Fitting a nanobody to the helices of a BACK domain

How does a binder grip a surface where charged, polar and greasy side chains sit close together? That is the problem posed by our target, a BPM/SPOP BACK domain-containing protein from Cricetidae. Burying its hydrocarbon can pay, but every charge or amide covered along the way gives up water and needs a new partner.

Here is the target: MADAVLAAADKYGLERLKVMCERALCMDLSVENAAHTLFLADLHSAVQLKTQAMDFITARASEVFQTSTWKTVVDSYPHLVNEVCVSLASAQCPFLEPPLKRLKRS

And here is our starting design, a nanobody of 113 residues: EVQLVESGGGVVQPGGSLRLSCVASRISIRGLTMAWYRQTPGNQRDWLATIDSKGSTKYADSVKGRFTVSRDNAKNTVYLQMNSLRPEDTALYYCRDENWEYWGQGTLVTVSS

Structure prediction before any mutation:
């Protein structure tokens, strides 16, 4: 139900309602709905919710990747798969991401 | 429930320093703009400093140059480094999430000579 209200809030520019929906969807995150929530947040430009869903998926990736909702994302929304992969790489292997700003001493 | 828990408050002499921490639970701060406020008895909460998700900071004039806000997303924590403390800095200090409007319960800072 919060997902339908999020869609309406986004469509009609109801920012306070959109925030309420984002908070509700964030608190309801689960292994089973995390991929769907990521998709909703991306579709409706709910940037904070998208970050929360991404962090949840990153922390629980092996479980989330077994869900049917994740498989739907893989089949239909490959740009989100790429974003999750980037997030996983950044979280798991920080030594593979050397800080370029530390190399610019001159 | 989402919780923002401030710590690091205490009693300090004028000119002293304290570092406040705000630890978030049940949400990640990574995508959030976080802020510090303070409140004296009988007054509204005053904004002090903001740090956005990219690490960009803004400060109220009353604390600019003395206070530094920072974040450590891996620890889900926001900090307020307070230097050159004055008696007028005595207040209850709150952490706030500016995007979803969660508040902490506050940590007391007393600056007494």
């Amino acid at each position: 139900m919060a997902d339908a209200v999020l869609a309406a809030a986004d469509k009609y520019g109801l920012e306070r309602l959109k925030v309420m929906c984002e908070r509700a969807l964030c608190m309801d995150l689960s292994v089973e709905n995390a991929a769907h929530t990521l998709f909703l947040a991306d579709l409706h430009s709910a940037v904070q919710l998208k970050t929360q869903a991404m962090d949840f998926i990153t922390a629980r990736a092996s479980e989330v990747f077994q869900t049917s909702t994740w498989k739907t994302v893989v089949d239909s929304y490959p740009h989100l798969v790429n974003e999750v992969c980037v997030s996983l790489a950044s979280a798991q292997c920080p030594f593979l991401e050397p800080p370029l700003k530390r190399l610019k001493r001159s | 429930e989402v919780q923002l828990v401030e710590s690091g408050g205490g009693v300090v002499q004028p000119g002293g320093s304290l570092r406040l921490s705000c630890v978030a639970s049940r949400i990640s701060i990574r995508g959030l703009t976080m802020a510090w406020y303070r409140q004296t008895p009988g007054n509204q909460r005053d904004w002090l400093a903001t740090i956005d998700s990219k690490g960009s900071t803004k400060y109220a004039d009353s604390v600019k140059g003395r206070f530094t806000v920072s974040r450590d997303n891996a620890k889900n924590t926001v900090y307020l480094q307070m230097n050159s403390l004055r008696p007028e800095d005595t207040a209850l200090y709150y952490c706030r999430d500016e995007n979803w409007e969660y508040w902490g319960q506050g940590t007391l800072v007393t600056v007494s000579s």

We number each chain sequentially, without an antibody numbering scheme. Every structure is computed, and every verdict on binding comes from a predicted interface, with nothing measured.

The site is helical. At the start, the binder's CDR1 loop lies along target Q48, T51, Q52 and D55. Its CDR3 loop reaches target R16, E22, R23, C26, Q48, L49 and Q52, while framework residue V2 rests on target M27. Each trial edits the current lead and is compared with it, beginning with this design.

1. We begin with G31F in CDR1, where the glycine only grazes target Q48 and T51. Our model suggests that this edit severely hinders recognition of the target, and we leave it behind. No reliable pose emerges. Perhaps the ring has no room, or the loop needs a backbone shape that glycine adopts easily.

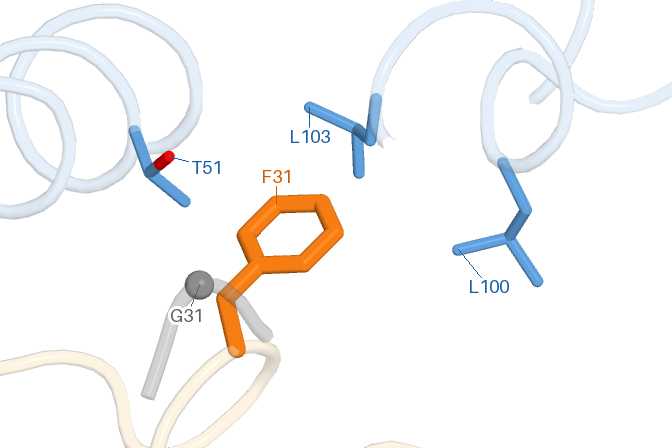
G31F near target T51, L100 and L103, with the old side chain gray, the new one orange and target residues blue. Here and below, any dashes link polar atoms that lie close in one sampled model; the text goes by what most predictions agree on, which may be fewer bonds.

2. Next comes S28E in CDR1. The serine hydrogen-bonds to target Q52 through its backbone, and both touches and hydrogen-bonds to target D55. This variant's engagement with the target likely fades sharply, so the serine stays. The model cannot place the binder with confidence. A plausible reason is that we have replaced a small hydrogen-bond donor with a longer, negative side chain beside a negative aspartate.

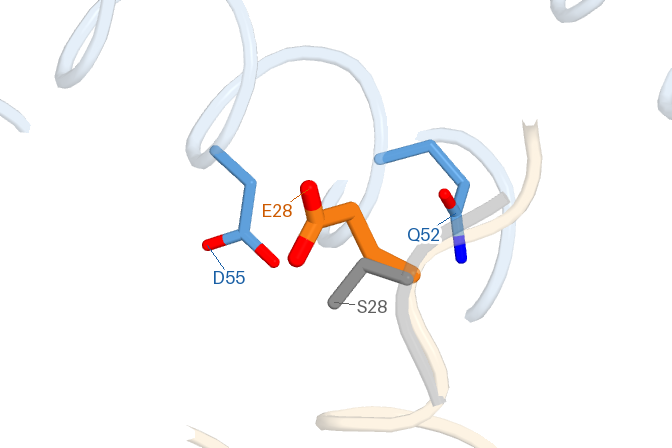
S28E laid onto the earlier pose, with target Q52 and D55.

3. Now we pair I27V with R30M, both in CDR1. I27 brushes target C26, M27 and Q52, while R30 lies against target T51 and forms a salt bridge with D55. Set against the current lead, the variant's predicted binding is far inferior, and we keep neither edit. There is no dependable pose to inspect. Methionine cannot replace arginine's charge, which may matter, but the shortened residue 27 could also contribute.

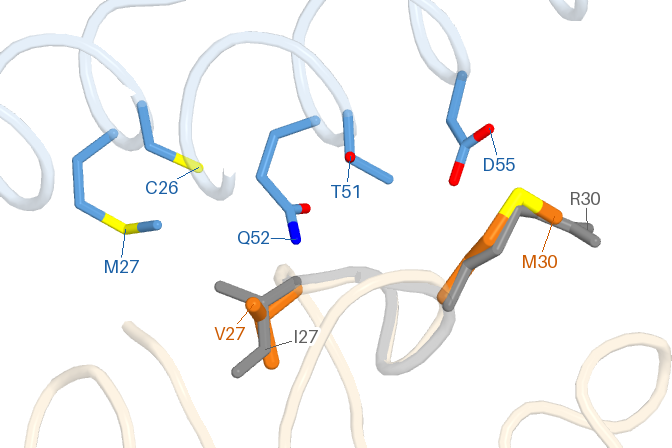
R30M and I27V laid onto the earlier pose, with target C26, M27, T51, Q52 and D55.

4. S28N with R30Y changes the serine that hydrogen-bonds to target D55 and the arginine that pairs with its charge. The predicted call: much worse, so the current lead stands. The binder's placement becomes uncertain. Both new side chains can donate hydrogen bonds, but their shapes differ from the originals and neither is positive. We cannot divide the blame between them.

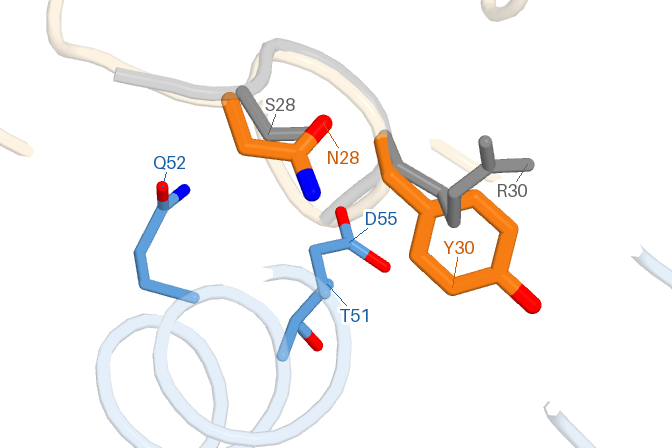
S28N and R30Y laid onto the earlier pose, with target T51, Q52 and D55.

5. Here S28N comes with E101T in CDR3. S28 engages target Q52 and D55, and E101 makes a salt bridge with target R16. Our model suggests that the pair greatly hinders recognition, and we discard it. No trustworthy complex forms. Threonine gives up the charge facing R16, while asparagine may fit poorly beside D55; either could be responsible.

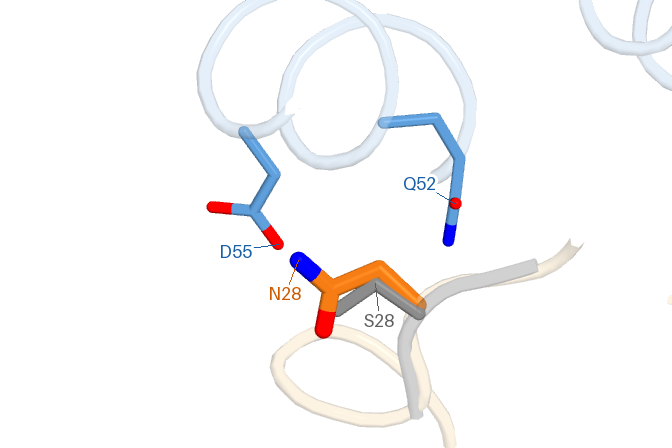
S28N laid onto the earlier pose, with target Q52 and D55.

6. We turn to W100F in CDR3. The tryptophan nestles among target E22, R23, C26, Q48, L49 and Q52, and its backbone hydrogen-bonds to R23. Engagement with the target likely falls steeply, so we retain tryptophan. The model settles on no convincing arrangement. Phenylalanine is still aromatic, but its smaller ring probably covers too little of this broad patch.

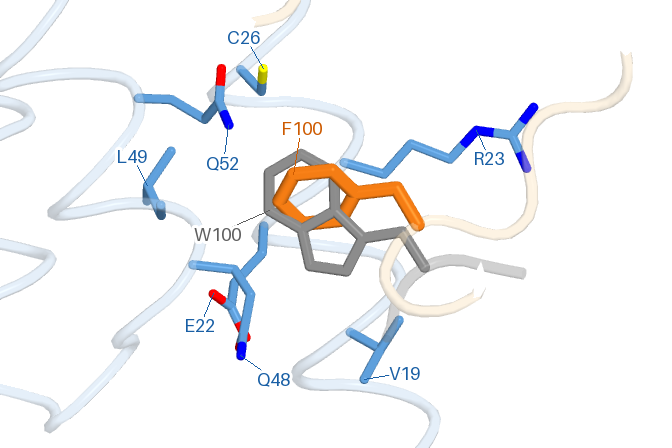
W100F, with target V19, E22, R23, C26, Q48, L49 and Q52.

7. R30Y now comes with L32V in CDR1. The arginine contacts target T51 and D55, and the leucine leans on target Q48. Compared with the current lead, computed binding is far inferior, and both edits are dropped. The pose is too uncertain to read. Losing the charge pair is one possible cause, and valine's shorter reach toward Q48 is another.

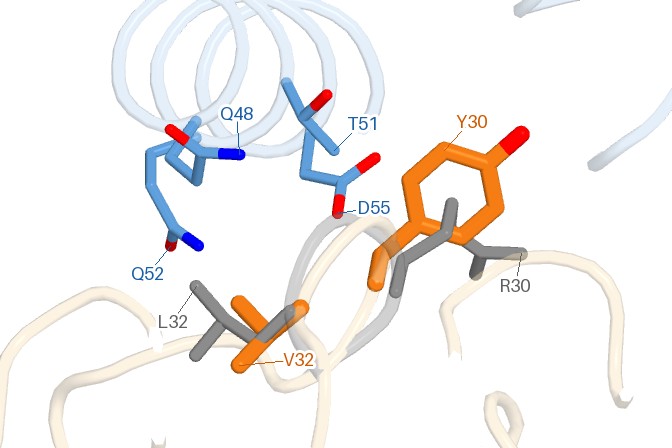
R30Y and L32V laid onto the earlier pose, with target Q48, T51, Q52 and D55.

8. Consider L32F together with W100F. L32 touches target Q48, and W100 spans the patch from E22 to Q52. The predicted call: worse, and the current lead is unchanged. F32 reaches both Q48 and Q52, and the backbone of binder G31 gains a hydrogen bond to Q48. F100 keeps E22, R23, C26 and Q48, but loses L49, Q52 and the backbone bond to R23; binder Y102 also loses its hydrogen bond to R23. The setback is milder than with W100F alone, so F32 may partly compensate for the smaller ring.

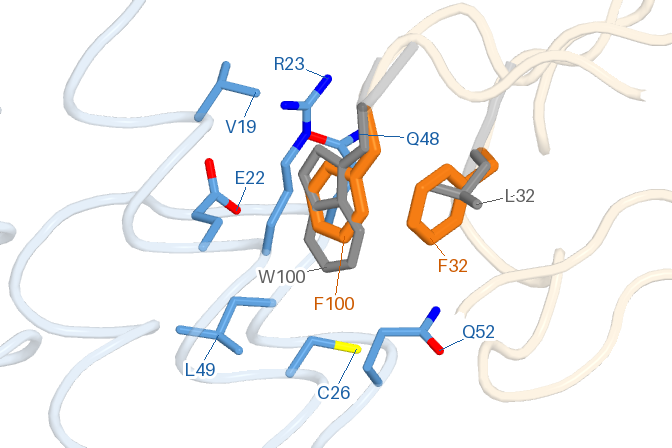
W100F and L32F, with target V19, E22, R23, C26, Q48, L49 and Q52.

9. We combine R30S with Y102K in CDR3. R30 meets target T51 and D55, while Y102 rests against target R23 and hydrogen-bonds to it. Our model suggests that recognition suffers badly, so neither edit goes forward. It offers no credible pose. Serine removes the positive charge near D55, and lysine introduces one near R23, so both edits may work against the local electrostatics.

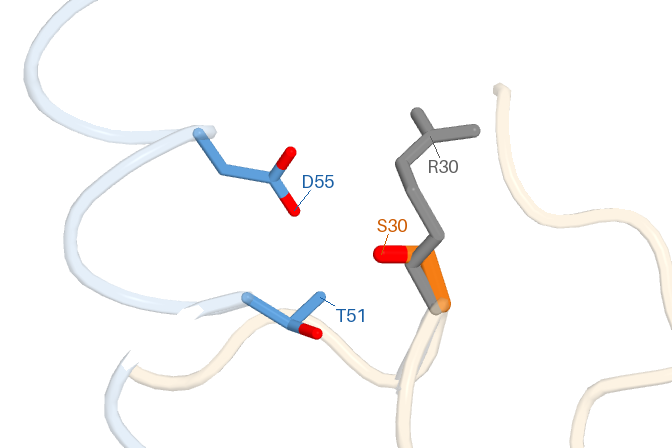
R30S laid onto the earlier pose, with target T51 and D55.

10. With S28L, we return to the serine that hydrogen-bonds to target Q52 and D55. The variant's engagement likely weakens greatly, and we set it aside. Its position on the target is unresolved. Leucine is bulkier and has no hydroxyl to offer D55. Taken with the glutamate result, this suggests a tight, polar spot.

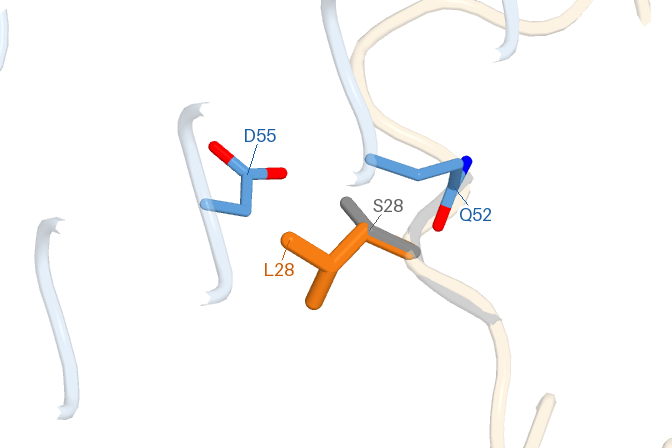
S28L laid onto the earlier pose, with target Q52 and D55.

11. Next is L32Q, at the leucine lying against target Q48. Set against the current lead, its predicted binding is far superior, and it becomes our new lead. Q32 simply touches Q48, as leucine did, so the contacts do not explain the gain. An amide may suit this glutamine-lined, polar surface better than a hydrocarbon does, but that is an inference.

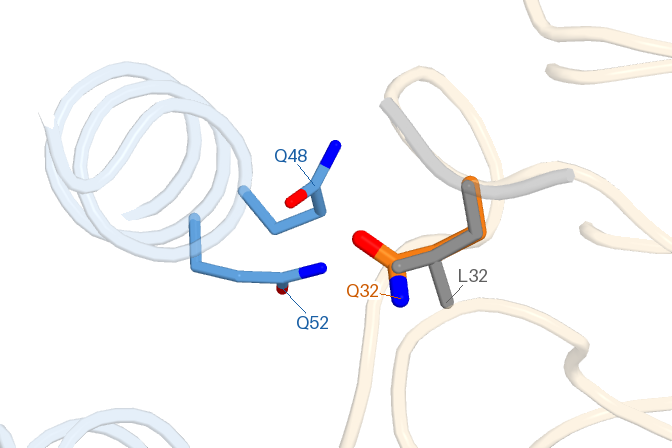
L32Q, with target Q48 and Q52.

12. Carrying Q32 forward, we try S53I with W100E. S53, in CDR2, has no lasting contact with the target, whereas W100 covers the patch around target R23, C26 and L49. The predicted call: much worse, and both edits are discarded. We get no reliable docking. Glutamate removes the broad ring and brings a negative charge near target E22, a likely explanation, although S53I is not tested separately.

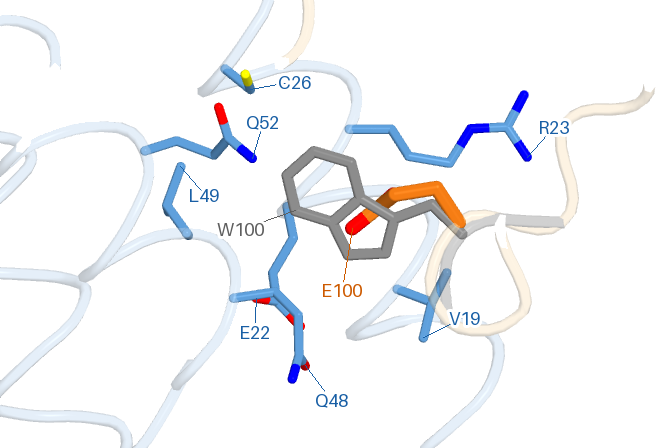
W100E laid onto the earlier pose, with target V19, E22, R23, C26, Q48, L49 and Q52.

13. Now take I27L with R30N. I27 lightly touches target C26, M27 and Q52, and R30 contacts T51 and forms its salt bridge with D55. Our model suggests that these edits hinder recognition, so we keep the current lead. The binder shifts: L27 only skims Q52, and binder V2 loses target M27. N30 still touches T51 and now hydrogen-bonds to D55. That neutral bond may be a poor substitute for a charge pair, but the shift could come from either edit.

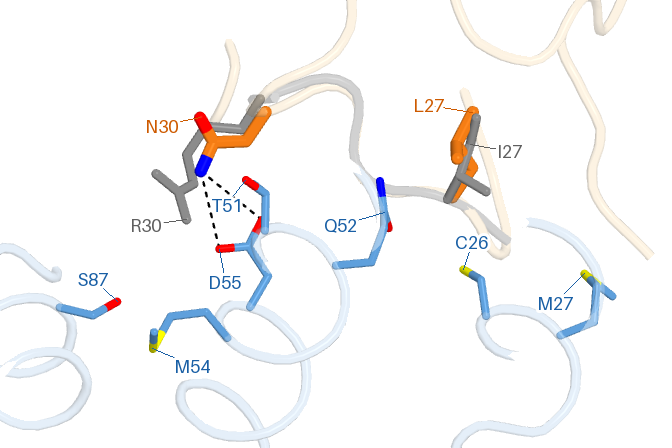
R30N and I27L, with target C26, M27, T51, Q52, M54, D55 and S87.

14. We pair S28T with I51N. S28 hydrogen-bonds to target Q52 and D55, while I51, in CDR2, makes no steady contact with the target. Engagement likely intensifies, and both edits join Q32 in the new current lead. T28 preserves serine's contacts and adds a further hydrogen bond to Q52. Binder Q32 now hydrogen-bonds to Q52 as well, while N51 stays out of steady contact. Threonine's methyl group may help orient the hydroxyl, though we cannot exclude an indirect effect of I51N.

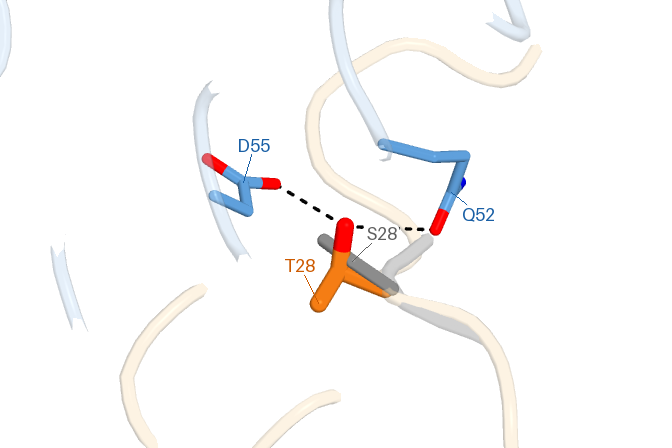
S28T, with target Q52 and D55.

15. R26A and T28A shorten two CDR1 side chains. R26 in the current lead rests on target M27, and T28 hydrogen-bonds to target Q52 and D55. The variant's computed binding is inferior, so we restore both. A26 scarcely reaches M27, and A28 retains only the backbone bond to Q52. This fits a role for the hydroxyl at 28, although lost packing on M27 may share the cost.

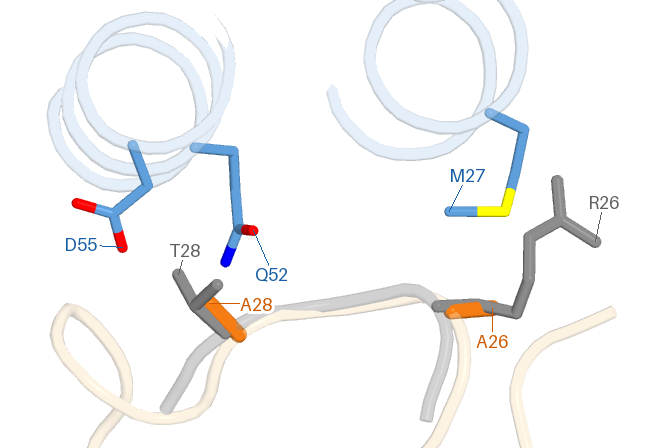
T28A and R26A, with target M27, Q52 and D55.

16. E101L changes the glutamate that forms a salt bridge with target R16. The predicted call: much worse, and the glutamate stays. L101 finds no stable contact, and binder T28 loses a hydrogen bond to target Q52. Because this edit comes alone, it is good evidence that the charge pair matters, perhaps also by steadying the rest of the interface.

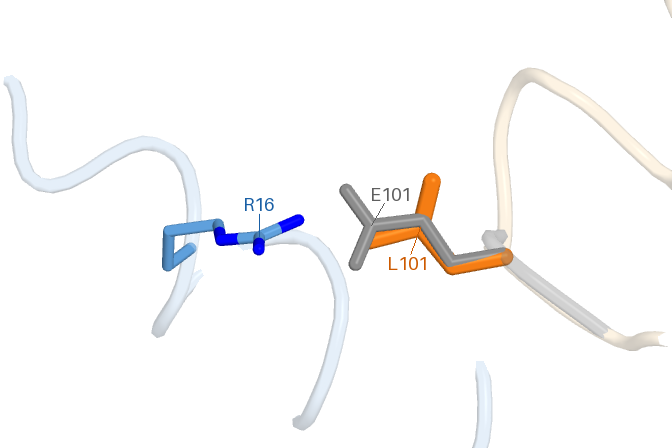
E101L, with the old binder laid onto the new pose and target R16 shown.

17. We try R26L with W100K. R26 lies on target M27, and W100 sits among target E22, R23, C26, Q48, L49 and Q52. Our model suggests that the pair strongly hinders recognition, and the current lead stands. No pose can be trusted. A flexible, positive lysine near R23 is probably a poor replacement for a flat ring, though R26L may contribute too.

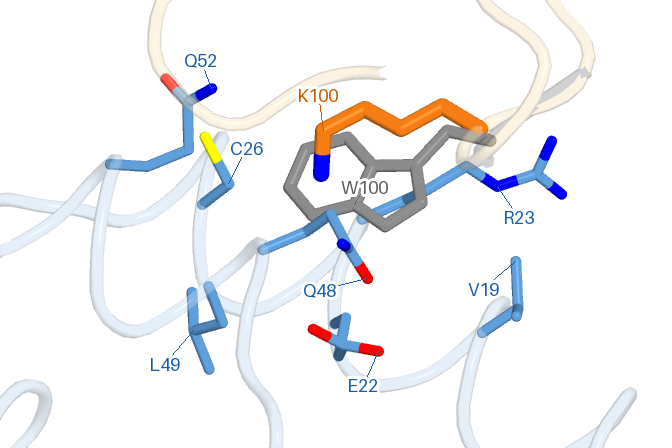
W100K laid onto the earlier pose, with target V19, E22, R23, C26, Q48, L49 and Q52.

Our best design is therefore the one from trial 14, carrying S28T, L32Q and I51N. Its modelled interface is confident, and it is predicted to bind far better than the starting design.

Here is its sequence: EVQLVESGGGVVQPGGSLRLSCVASRITIRGQTMAWYRQTPGNQRDWLATNDSKGSTKYADSVKGRFTVSRDNAKNTVYLQMNSLRPEDTALYYCRDENWEYWGQGTLVTVSS

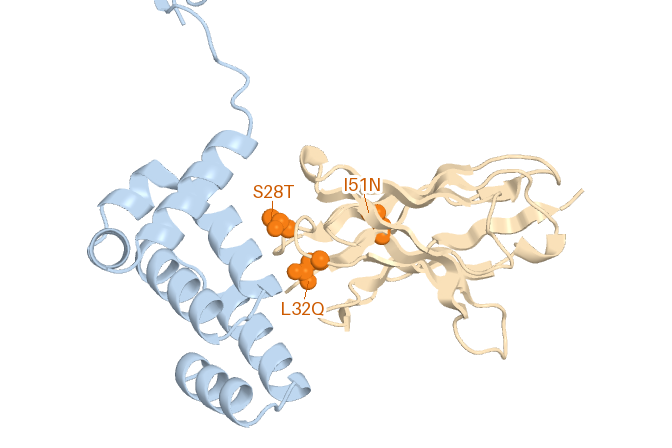
The final complex, with the target pale blue, the binder pale orange and the side chains that differ from the start as orange spheres.

So what does this target want? The predictions favor a large aromatic side chain at binder position 100, with tryptophan covering the patch around target R23, C26 and L49. They favor a negative charge at 101, facing target R16. They also lean toward arginine at 30, facing target D55, although every replacement there comes with a second edit.

Along target Q48, Q52 and D55, the predictions favor well-fitted polar groups: a small hydroxyl-bearing residue at binder position 28, threonine in the best design, and glutamine at 32. Binder V2 and R26 against target M27, N99 against Q48, and Y102 against R23 complete the modelled interface, though their individual worth is untested, as is that of N51.

The predictions argue against a bulky ring in place of binder G31, a long acidic or greasy side chain at 28, a smaller or charged residue at 100, and giving up either salt bridge.